Student: An exposed tyrosine on one of the target's helices stands out at this site. The target is the ATPase component of an ABC-type multidrug transport system from Thermotogales, and the design is an 87-residue minibinder with two helices.

Target sequence: MIKFENISHQFKDKKALENINGIIDDGEVVAIIGENGSGKSTLLNVVATFIKPSSGKLIYNDMNVFERKENIEKFRELISYVSEKSTFIPELTLRDNLLYFKSVFSSQRCIHDIAMHVKIDNLLDENPNKLSKGQKQRFALAISLLKDAKIILLDEPAEGLDIETKQIVKDLVKEFKEKSCTVFYVTHDEDEVEEVCDKIIALKDGKVKFFGTVDEFWKTYEKFYSVTFEPLENPGKKLTRIMNIDELKIAQEKIRVLHIRNLGLREIINITENVYVEHKATQQR

Starting binder: MDREEREKLFKRLFKKIMKRLLEFLLERFEDIMEDLNDDDDDDDDDDDDDEDDEDEYFADFMDYAADLMRKQMKGFEKEYKKFMRRQ

A model of the two together, with the target as the first chain:
């Protein structure tokens, strides 16, 4: 169990994080979403222990992580951080890299079984420099599997990758969840959030806009679509509008749909919040 | 390959591993500082108090870096012993 107790972080004159509170249970997959500058990277860096928060507590199973150096070091043993900027040793084959990291982590895992898990077993004698971006990510995941970690930090793990690699990432996240690992999943691709994650931490301007399960999110918010269409009444005129499902059902009889895009979770929060803030301000306190 | 050549090869590999780790750590630190600075987006900021904050971040990151480097050196030492014992 990971608990955020009033975590705040100030950098220069700006609060990068402001009063973050919440609980993440073992075996939960948590998305951290937000725009650039929202605090999502700062929050991930705190969990990774790359930076210490200005105030508040990060608690893991009754241990206050930043209380003392011994606690920080114990917590780091539980973390596997995976990003697109890997620590691969380009002078070694994939096999020799895995053997090296197996020694570093004192792992008992079979490197061939790990390589099969992420579908790089046929590449073990290749040099990392010859790997595609997707193959490099699979290899980074293989290295993360060597560590007996309880907290997995995935920093943009599927961005810009082929469908096969994206599926491998999803399957591996499910395996971590089955092992009761806590997974932090930072992504710009919010379609992945619904498919993979149990909880959402949505940040804006260093503050939590939503912290709860995916199910709770859809009890609070409705889906919206960006619809590009031609009115049947005025063929050849291309328009784009945002519609909910009821509006789209009504409009379908009067338009020819050219494209439909699901609005992302952040877009939905922003649209709903503008209306919600207006209603709350008139009822408030 | 004789023992001297094997040791020379392994020392060269060690230097490359440590160089790559240092490059990774520097890149990671730069990314952390860029993430923090992107939130500011202010070119006319002339605040001397910010230098103390950056020093504290560097110290925190160097603690992580030292821990990582120590673990990598232990792993490399294990592999060196195995390599030097094998024929």
């Amino acid at each position: 169990m990971i608990k955020f107790e009033n975590i705040s972080h100030q950098f220069k004159d700006k609060k990068a994080l402001e009063n973050i509170n919440g609980i993440i249970d073992d075996g939960e997959v948590v998305a951290i979403i937000g725009e650039n500058g929202s605090g999502k990277s700062t929050l991930l860096n705190v969990v990774a222990t790359f930076i210490k928060p200005s105030s508040g507590k990060l608690i893991y199973n009754d241990m206050n992580v930043f209380e003392r150096k011994e606690n920080i070091e114990k917590f780091r043993e539980l973390i596997s951080y995976v990003s697109e900027k890997s620590t691969f040793i380009p002078e070694l084959t994939l096999r020799d890299n895995l053997l090296y990291f197996k020694s570093v982590f004192s792992s008992q895992r079979c490197i061939h079984d790990i390589a099969m898990h992420v579908k790089i077993d046929n590449l073990l004698d290749e040099n990392p420099n010859k790997l595609s971006k997707g193959q490099k990510q699979r290899f980074a995941l293989a290295i993360s599997l060597l560590k007996d970690a309880k907290i997995i930090l995935l920093d943009e793990p599927a961005e810009g990758l082929d469908i096969e690699t994206k599926q491998i990432v999803k399957d591996l996240v499910k395996e971590f969840k089955e092992k009761s690992c806590t997974v932090f999943y930072v992504t710009h691709d919010e379609d992945e959030v619904e498919e993979v994650c149990d909880k959402i931490i949505a940040l804006k301007d260093g503050k939590v806009k939503f912290f709860g399960t995916v199910d709770e999110f859809w009890k609070t918010y409705e889906k919206f679509y960006s619809v590009t269409f031609e009115p049947l009444e005025n063929p050849g005129k291309k328009l784009t509008r945002i519609m909910n499902i009821d509006e789209l059902k009504i409009a379908q009889e009067k338009i020819r749909v050219l494209h439909i895009r699901n609005l992302g979770l952040r877009e939905i929060i922003n649209i709903t919040e503008n209306v919600y803030v207006e209603h709350k301000a008139t009822q408030q306190r | 390959m004789d023992r001297e050549e094997r040791e020379k090869l392994f020392k060269r590999l060690f230097k490359k591993i440590m160089k790559r780790l240092l490059e990774f750590l520097l890149e990671r630190f730069e990314d952390i500082m860029e993430d923090l600075n992107d939130d500011d987006d202010d070119d006319d900021d002339d605040d001397d108090d910010d230098e103390d904050d950056e020093d504290e971040y560097f110290a925190d990151f160097m603690d992580y870096a030292a821990d990582l480097m120590r673990k990598q050196m232990k792993g490399f030492e294990k592999e060196y012993k195995k390599f030097m014992r094998r024929q």

Tutor: That is the target's Tyr100, touched by the binder's Ile17, Gln72 and Phe76. All structures and binding outcomes here come from computed models, not measurements.

Student: The first candidate mutates the binder's Asp47 to Tyr, Tyr64 to Phe and Phe76 to Glu. Keep or toss?

Tutor: Toss; predicted binding worsens. Originally, binder Tyr64 rests against target Phe50 and Arg76, and binder Phe76 against target Tyr100. Replacing the Phe76 ring with a carboxylate may cost more than relieving repulsion between binder Asp47 and target Asp13 gains, but the candidate cannot be placed reliably.

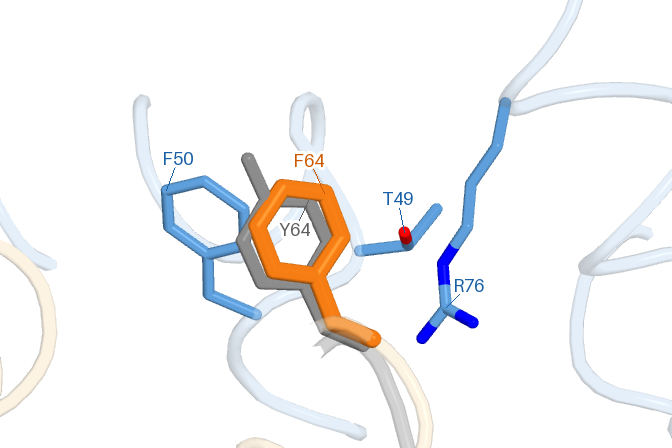
Binder Tyr64 to Phe, old side chain gray and new orange, with target Thr49, Phe50 and Arg76 in blue. Throughout, dashed lines are the polar contacts of just the one model drawn; the text goes by what most predictions agree on, which may be fewer bonds.

Student: Do Phe24 to Leu, Asp39 to Glu and Lys78 to Gly make the binder stickier?

Tutor: No, it is predicted to be about equally sticky, so the start remains the current lead. There, binder Phe24 touches target Thr87, binder Asp39 meets target Lys14 and Gly37, and binder Lys78 hydrogen-bonds to target Ser106. The new arrangement is too uncertain to say which contacts survive.

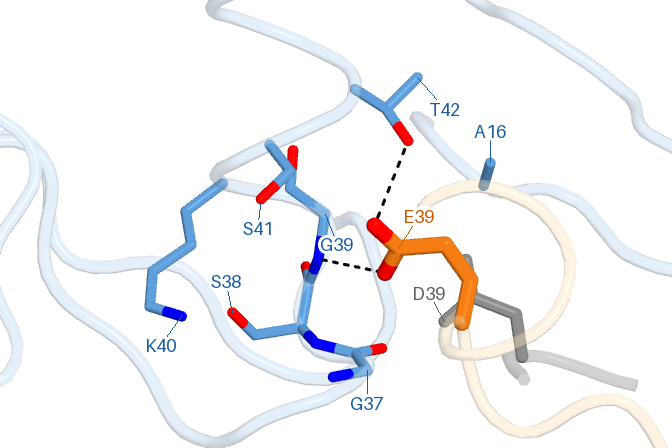
Binder Asp39 to Glu, with target Ala16 and Gly37 through Thr42.

Student: How would you classify Asp53 to Val, Phe61 to Met and Lys82 to His: affinity-enhancing, affinity-reducing or neutral?

Tutor: Affinity-reducing, by prediction, so they are dropped. The original residues only graze the target's Lys12, Phe50 and Ser103, respectively. With no dependable model of the new complex, contacts don't explain the loss.

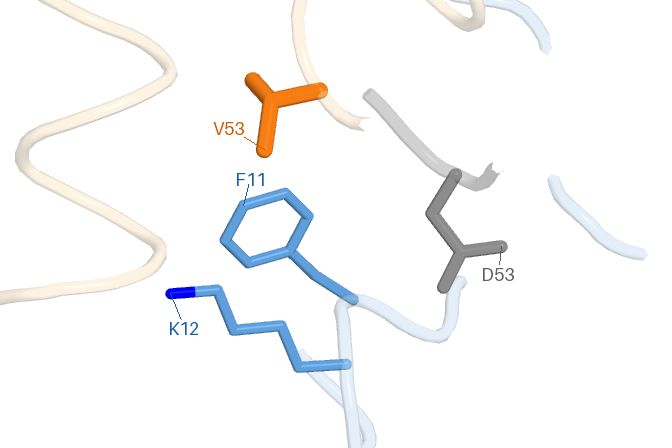
Binder Asp53 to Val, overlaid on the earlier design's pose, with target Phe11 and Lys12.

Student: Imagine the current lead with only Gly75 to Val. How does its affinity compare?

Tutor: Lower predicted affinity, so glycine stays. It lies just within reach of target Ser103 and Val104. A branched side chain might crowd that approach, though the candidate's placement is unresolved.

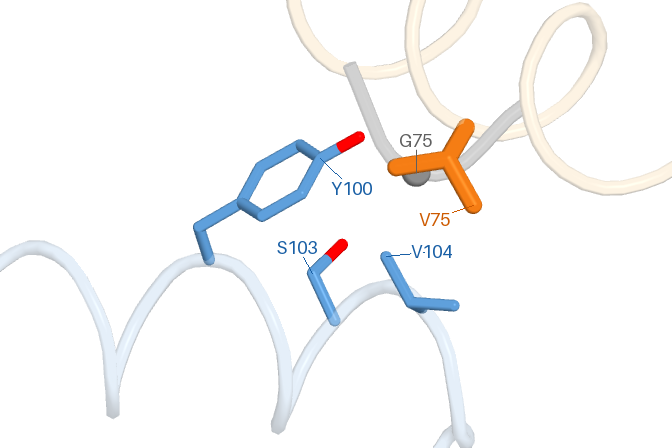
Binder Gly75 to Val, with target Tyr100, Ser103 and Val104.

Student: What do Phe24 to Leu, Glu27 to Gln and Asp35 to Ser do to the strength of the complex?

Tutor: Nothing notable is predicted, and they aren't adopted. Leucine keeps the contact with target Thr87, and binder position 27 skims target Lys85 either way. The new serine only brushes target Ser41, where the aspartate fits closely, suggesting that this fit matters little.

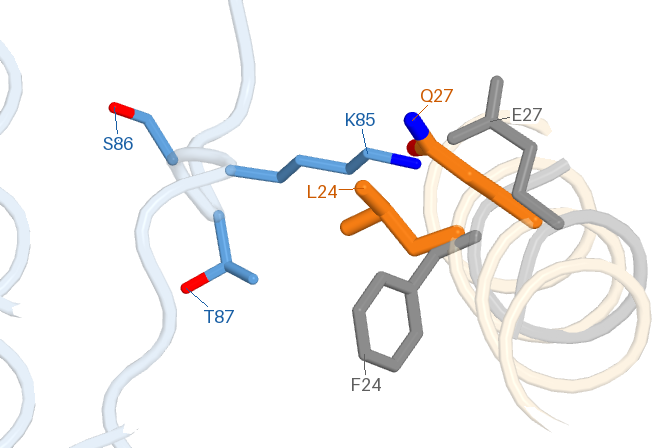
Binder Phe24 to Leu and Glu27 to Gln, with target Lys85, Ser86 and Thr87.

Student: Would Asp35 to Asn, Asp63 to Glu and Gln72 to Val hurt how the binder sticks?

Tutor: Yes, they are predicted to hurt, and are discarded. In the current lead, Asp35 touches target Ser41, Asp63 forms salt bridges with target Lys69 and Arg76, and Gln72 hydrogen-bonds to target Tyr100. Valine's side chain cannot make that bond, and the longer glutamate might misalign the bridges. Without a trustworthy structure, both remain guesses.

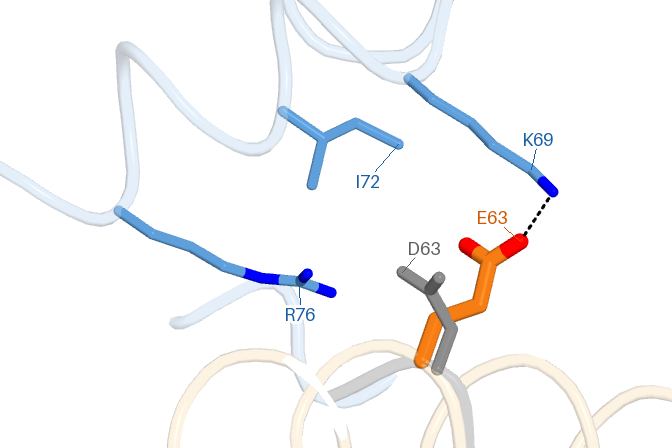
Binder Asp63 to Glu, with target Lys69, Ile72 and Arg76.

Student: Glu79 to Thr: keep or toss, binding-wise?

Tutor: Either; predicted binding is essentially unaffected, so the current lead stands. Glutamate hydrogen-bonds to target Ser103, while threonine hardly reaches it or target Tyr100. The backbone of binder Gly75 picks up a bond to that serine, which may compensate.

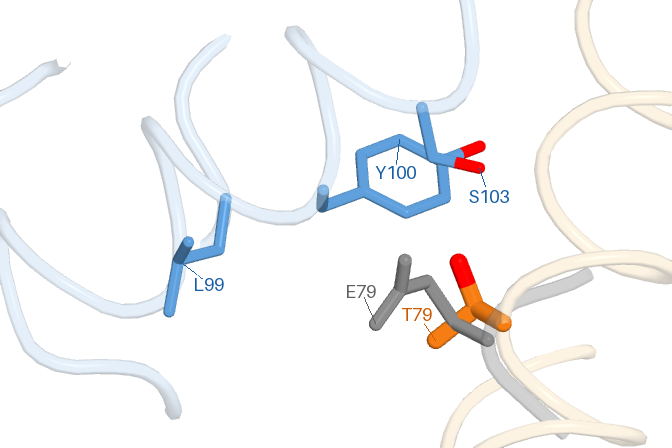
Binder Glu79 to Thr, with target Leu99, Tyr100 and Ser103.

Student: Is the binder stickier with Asp47 to Arg and Tyr64 to Trp?

Tutor: No, less sticky in the prediction, so neither is kept. Arginine should remove the repulsion near target Asp13, but tryptophan may be too bulky against target Phe50 and Arg76. Both candidates replacing binder Tyr64 fare worse, yet both also replace binder Asp47 and neither docks convincingly, so the cause stays open.

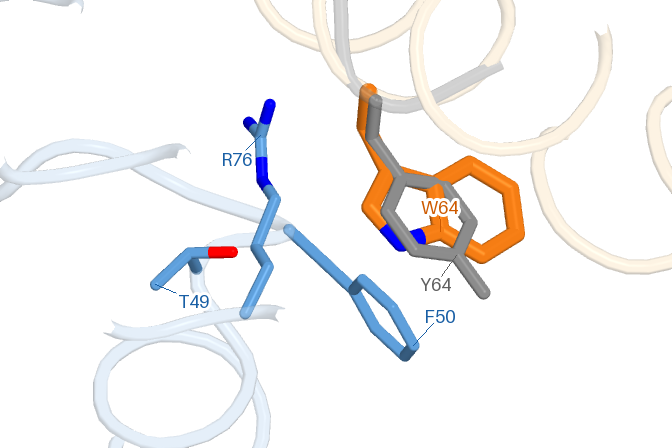
Binder Tyr64 to Trp, with target Thr49, Phe50 and Arg76.

Student: Is Gln72 to His affinity-enhancing, affinity-reducing or neutral?

Tutor: Affinity-enhancing, as modelled, and it becomes the current lead. Histidine preserves the hydrogen bond to target Tyr100 and the contact with target Val104, while adding packing against that tyrosine and target Phe101. A flat ring with polar nitrogens seems to suit an aromatic patch that also offers a hydroxyl.

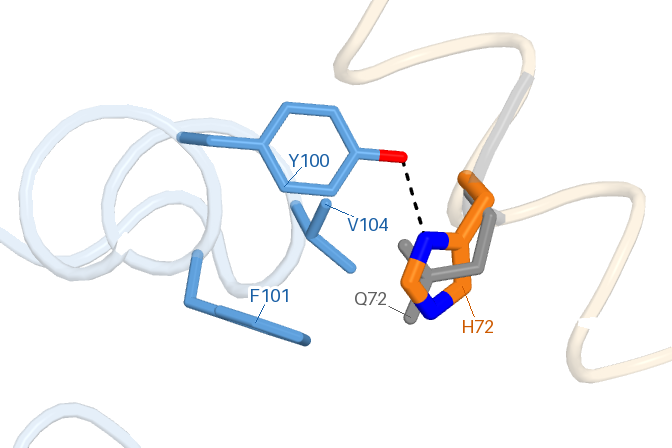
Binder Gln72 to His, with target Tyr100, Phe101 and Val104.

Student: Suppose a candidate differs from this lead only by Glu79 to Trp. How does its affinity compare?

Tutor: Much higher predicted affinity, making it the current lead. Tryptophan spreads across the target's Leu92, Leu99 and Tyr100, with a backbone hydrogen bond to target Ser103. Binder Phe83 now reaches target Asp96, though binder Leu13 and Lys78 lose contacts. Since threonine here changes little, the gain probably comes from covering hydrophobic surface rather than just removing a charge.

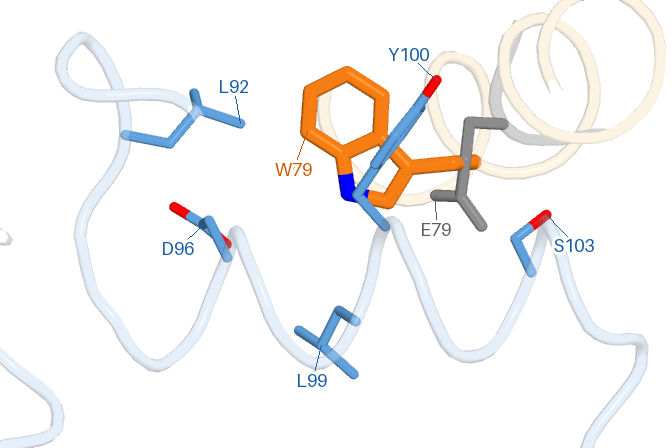
Binder Glu79 to Trp, with target Leu92, Asp96, Leu99, Tyr100 and Ser103.

Student: What happens to the strength of the complex with Arg28 to Leu, Lys71 to Leu and Phe83 to Tyr?

Tutor: It is predicted to strengthen, and all three carry forward. Binder Leu28 gives up arginine's hydrogen bond to target Tyr81 but still nestles against that ring and target Phe50, perhaps sparing the cost of burying a charge. Binder position 71 loses its salt bridge to target Glu77, and position 83 stays against target Asp96. No single mutation can be credited.

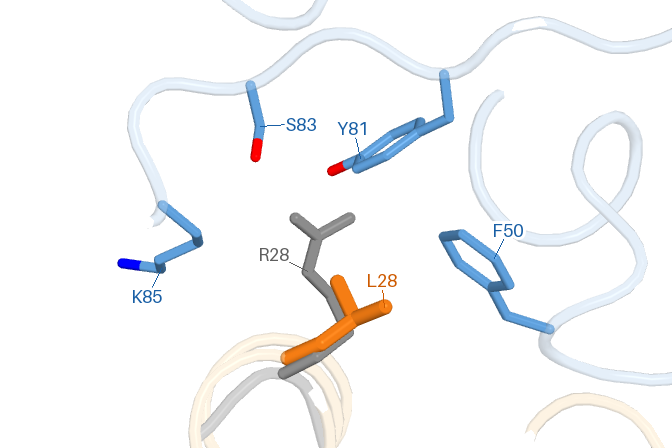
Binder Arg28 to Leu, with target Phe50, Tyr81, Ser83 and Lys85.

Student: Would Ile17 to Thr, Phe76 to Leu and Arg86 to Ala hurt binding?

Tutor: Yes, they are predicted to hurt badly, so the current lead holds. Binder positions 17 and 76 still touch target Tyr100, but smaller side chains plausibly cover it less well. Target Asp96 also loses its salt bridge with binder Arg86 and its contact with binder Tyr83. Any of these could contribute.

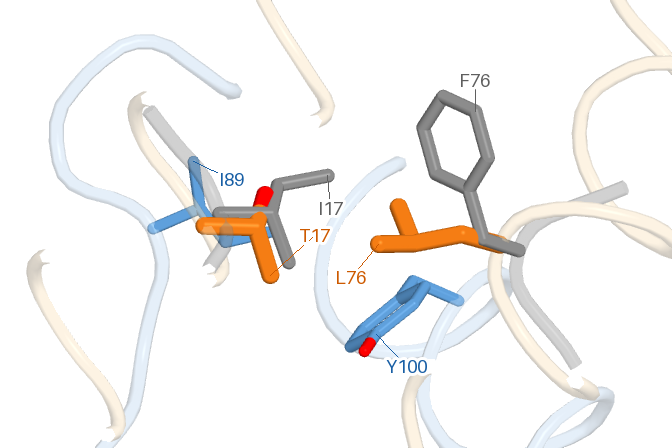
Binder Ile17 to Thr and Phe76 to Leu, with target Ile89 and Tyr100.

Student: Asn37 to Ser with Tyr83 to Phe: keep or toss?

Tutor: Either; computed binding hardly moves, and the current lead stays. Serine loses asparagine's hydrogen bond to target Lys12 and most of its contact with target Phe11. Either ring at binder position 83 lies against target Asp96, so the hydroxyl looks dispensable.

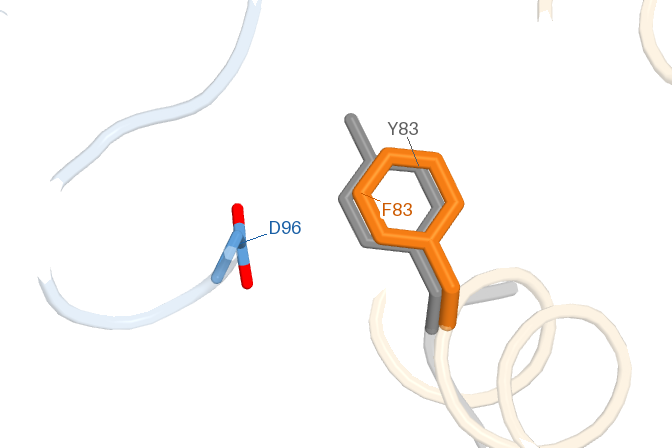
Binder Tyr83 to Phe, with target Asp96.

Student: Do Tyr57 to Val and Lys81 to Pro make it stickier?

Tutor: Yes, stickier by prediction, and this becomes the current lead. Valine keeps the contact with target Phe11 but loses tyrosine's hydrogen bonds to target His9 and the Gln10 backbone. Binder Asp53, Glu54 and Asp60 gain packing against target Phe11, Lys12 and Ile51, respectively, so a smaller residue may let the helix settle closer. Binder position 81 has no lasting target contact either way, but proline can bend a helix, so its share is unknown.

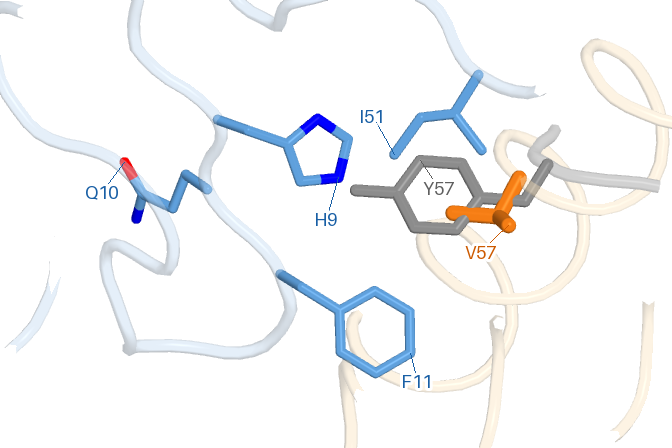
Binder Tyr57 to Val, with target His9, Gln10, Phe11 and Ile51.

Student: How would you classify the effect on affinity of Arg3 to Lys, Glu54 to Lys and Ala59 to Asp?

Tutor: Neutral in the prediction, so they are left out. Binder positions 3 and 59 don't engage the target before or after. Reversing the charge at binder position 54 removes a salt bridge to target Lys12, which apparently contributes little.

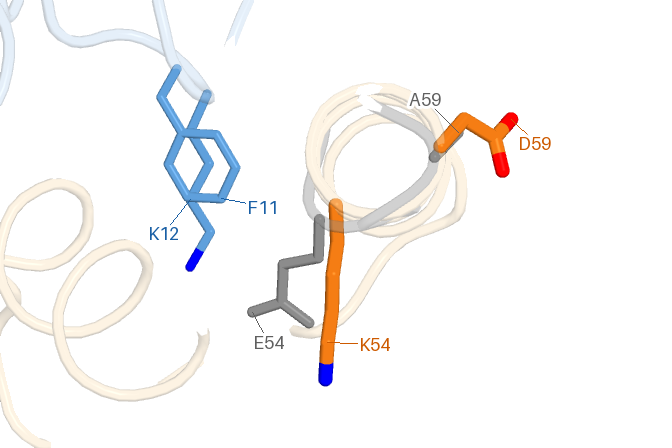
Binder Glu54 to Lys and Ala59 to Asp, with target Phe11 and Lys12.

Student: Picture the current lead with just Phe24 to Ser and Glu30 to Asn. How does affinity compare?

Tutor: Expected affinity is comparable, and the lead is unchanged. Serine loses the ring's contact with target Lys85 but stays against target Thr87 and hydrogen-bonds to it, possibly an even trade. Binder position 30 makes no stable contact in either form.

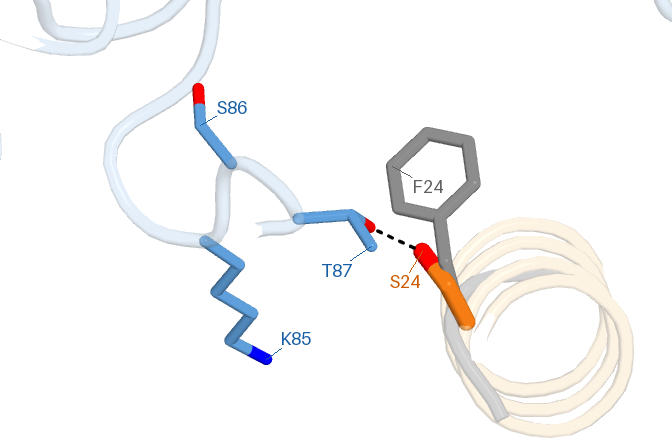
Binder Phe24 to Ser, with target Lys85, Ser86 and Thr87.

Student: Which design is best overall?

Tutor: The one carrying Arg28 to Leu, Tyr57 to Val, Lys71 to Leu, Gln72 to His, Glu79 to Trp, Lys81 to Pro and Phe83 to Tyr. Its interface is modelled with confidence, and its predicted binding is far better than the start's.

Final binder: MDREEREKLFKRLFKKIMKRLLEFLLELFEDIMEDLNDDDDDDDDDDDDDEDDEDEVFADFMDYAADLMRLHMKGFEKWYPKYMRRQ

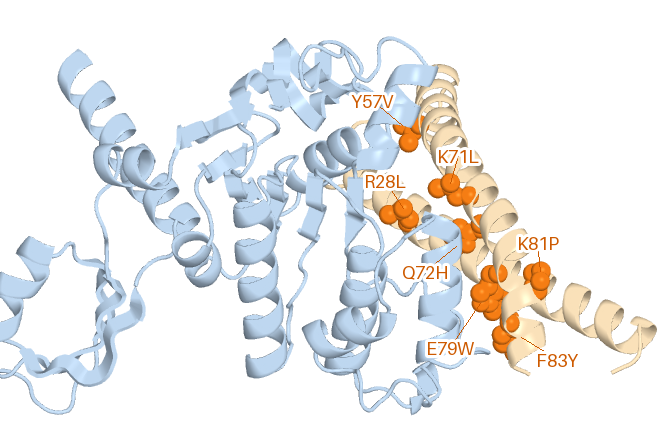
The whole final complex, target pale blue and binder pale orange, with side chains that differ from the start as orange spheres.

Student: So what does this target want from a binder?

Tutor: The predictions most clearly favor covering the surface around target Tyr100. That means a large aromatic at binder position 79, reaching target Leu92 and Leu99, and a ring that can hydrogen-bond at binder position 72. Single mutations support both.

On the less direct evidence of grouped mutations, they favor leucine at binder position 28, against target Phe50 and Tyr81, and a compact hydrophobic residue at 57, against target Phe11. They also favor retaining the binder's bulky Ile17 and Phe76, its Tyr64, its Arg86 opposite target Asp96, and its Asp63 opposite target Lys69 and Arg76. Binder positions 24, 37 and 54 appear tolerant, and 83 accepts phenylalanine or tyrosine.

The predictions argue against putting valine in place of binder Gly75, and most strongly against shrinking the side chains around target Tyr100 while also giving up the salt bridge to target Asp96.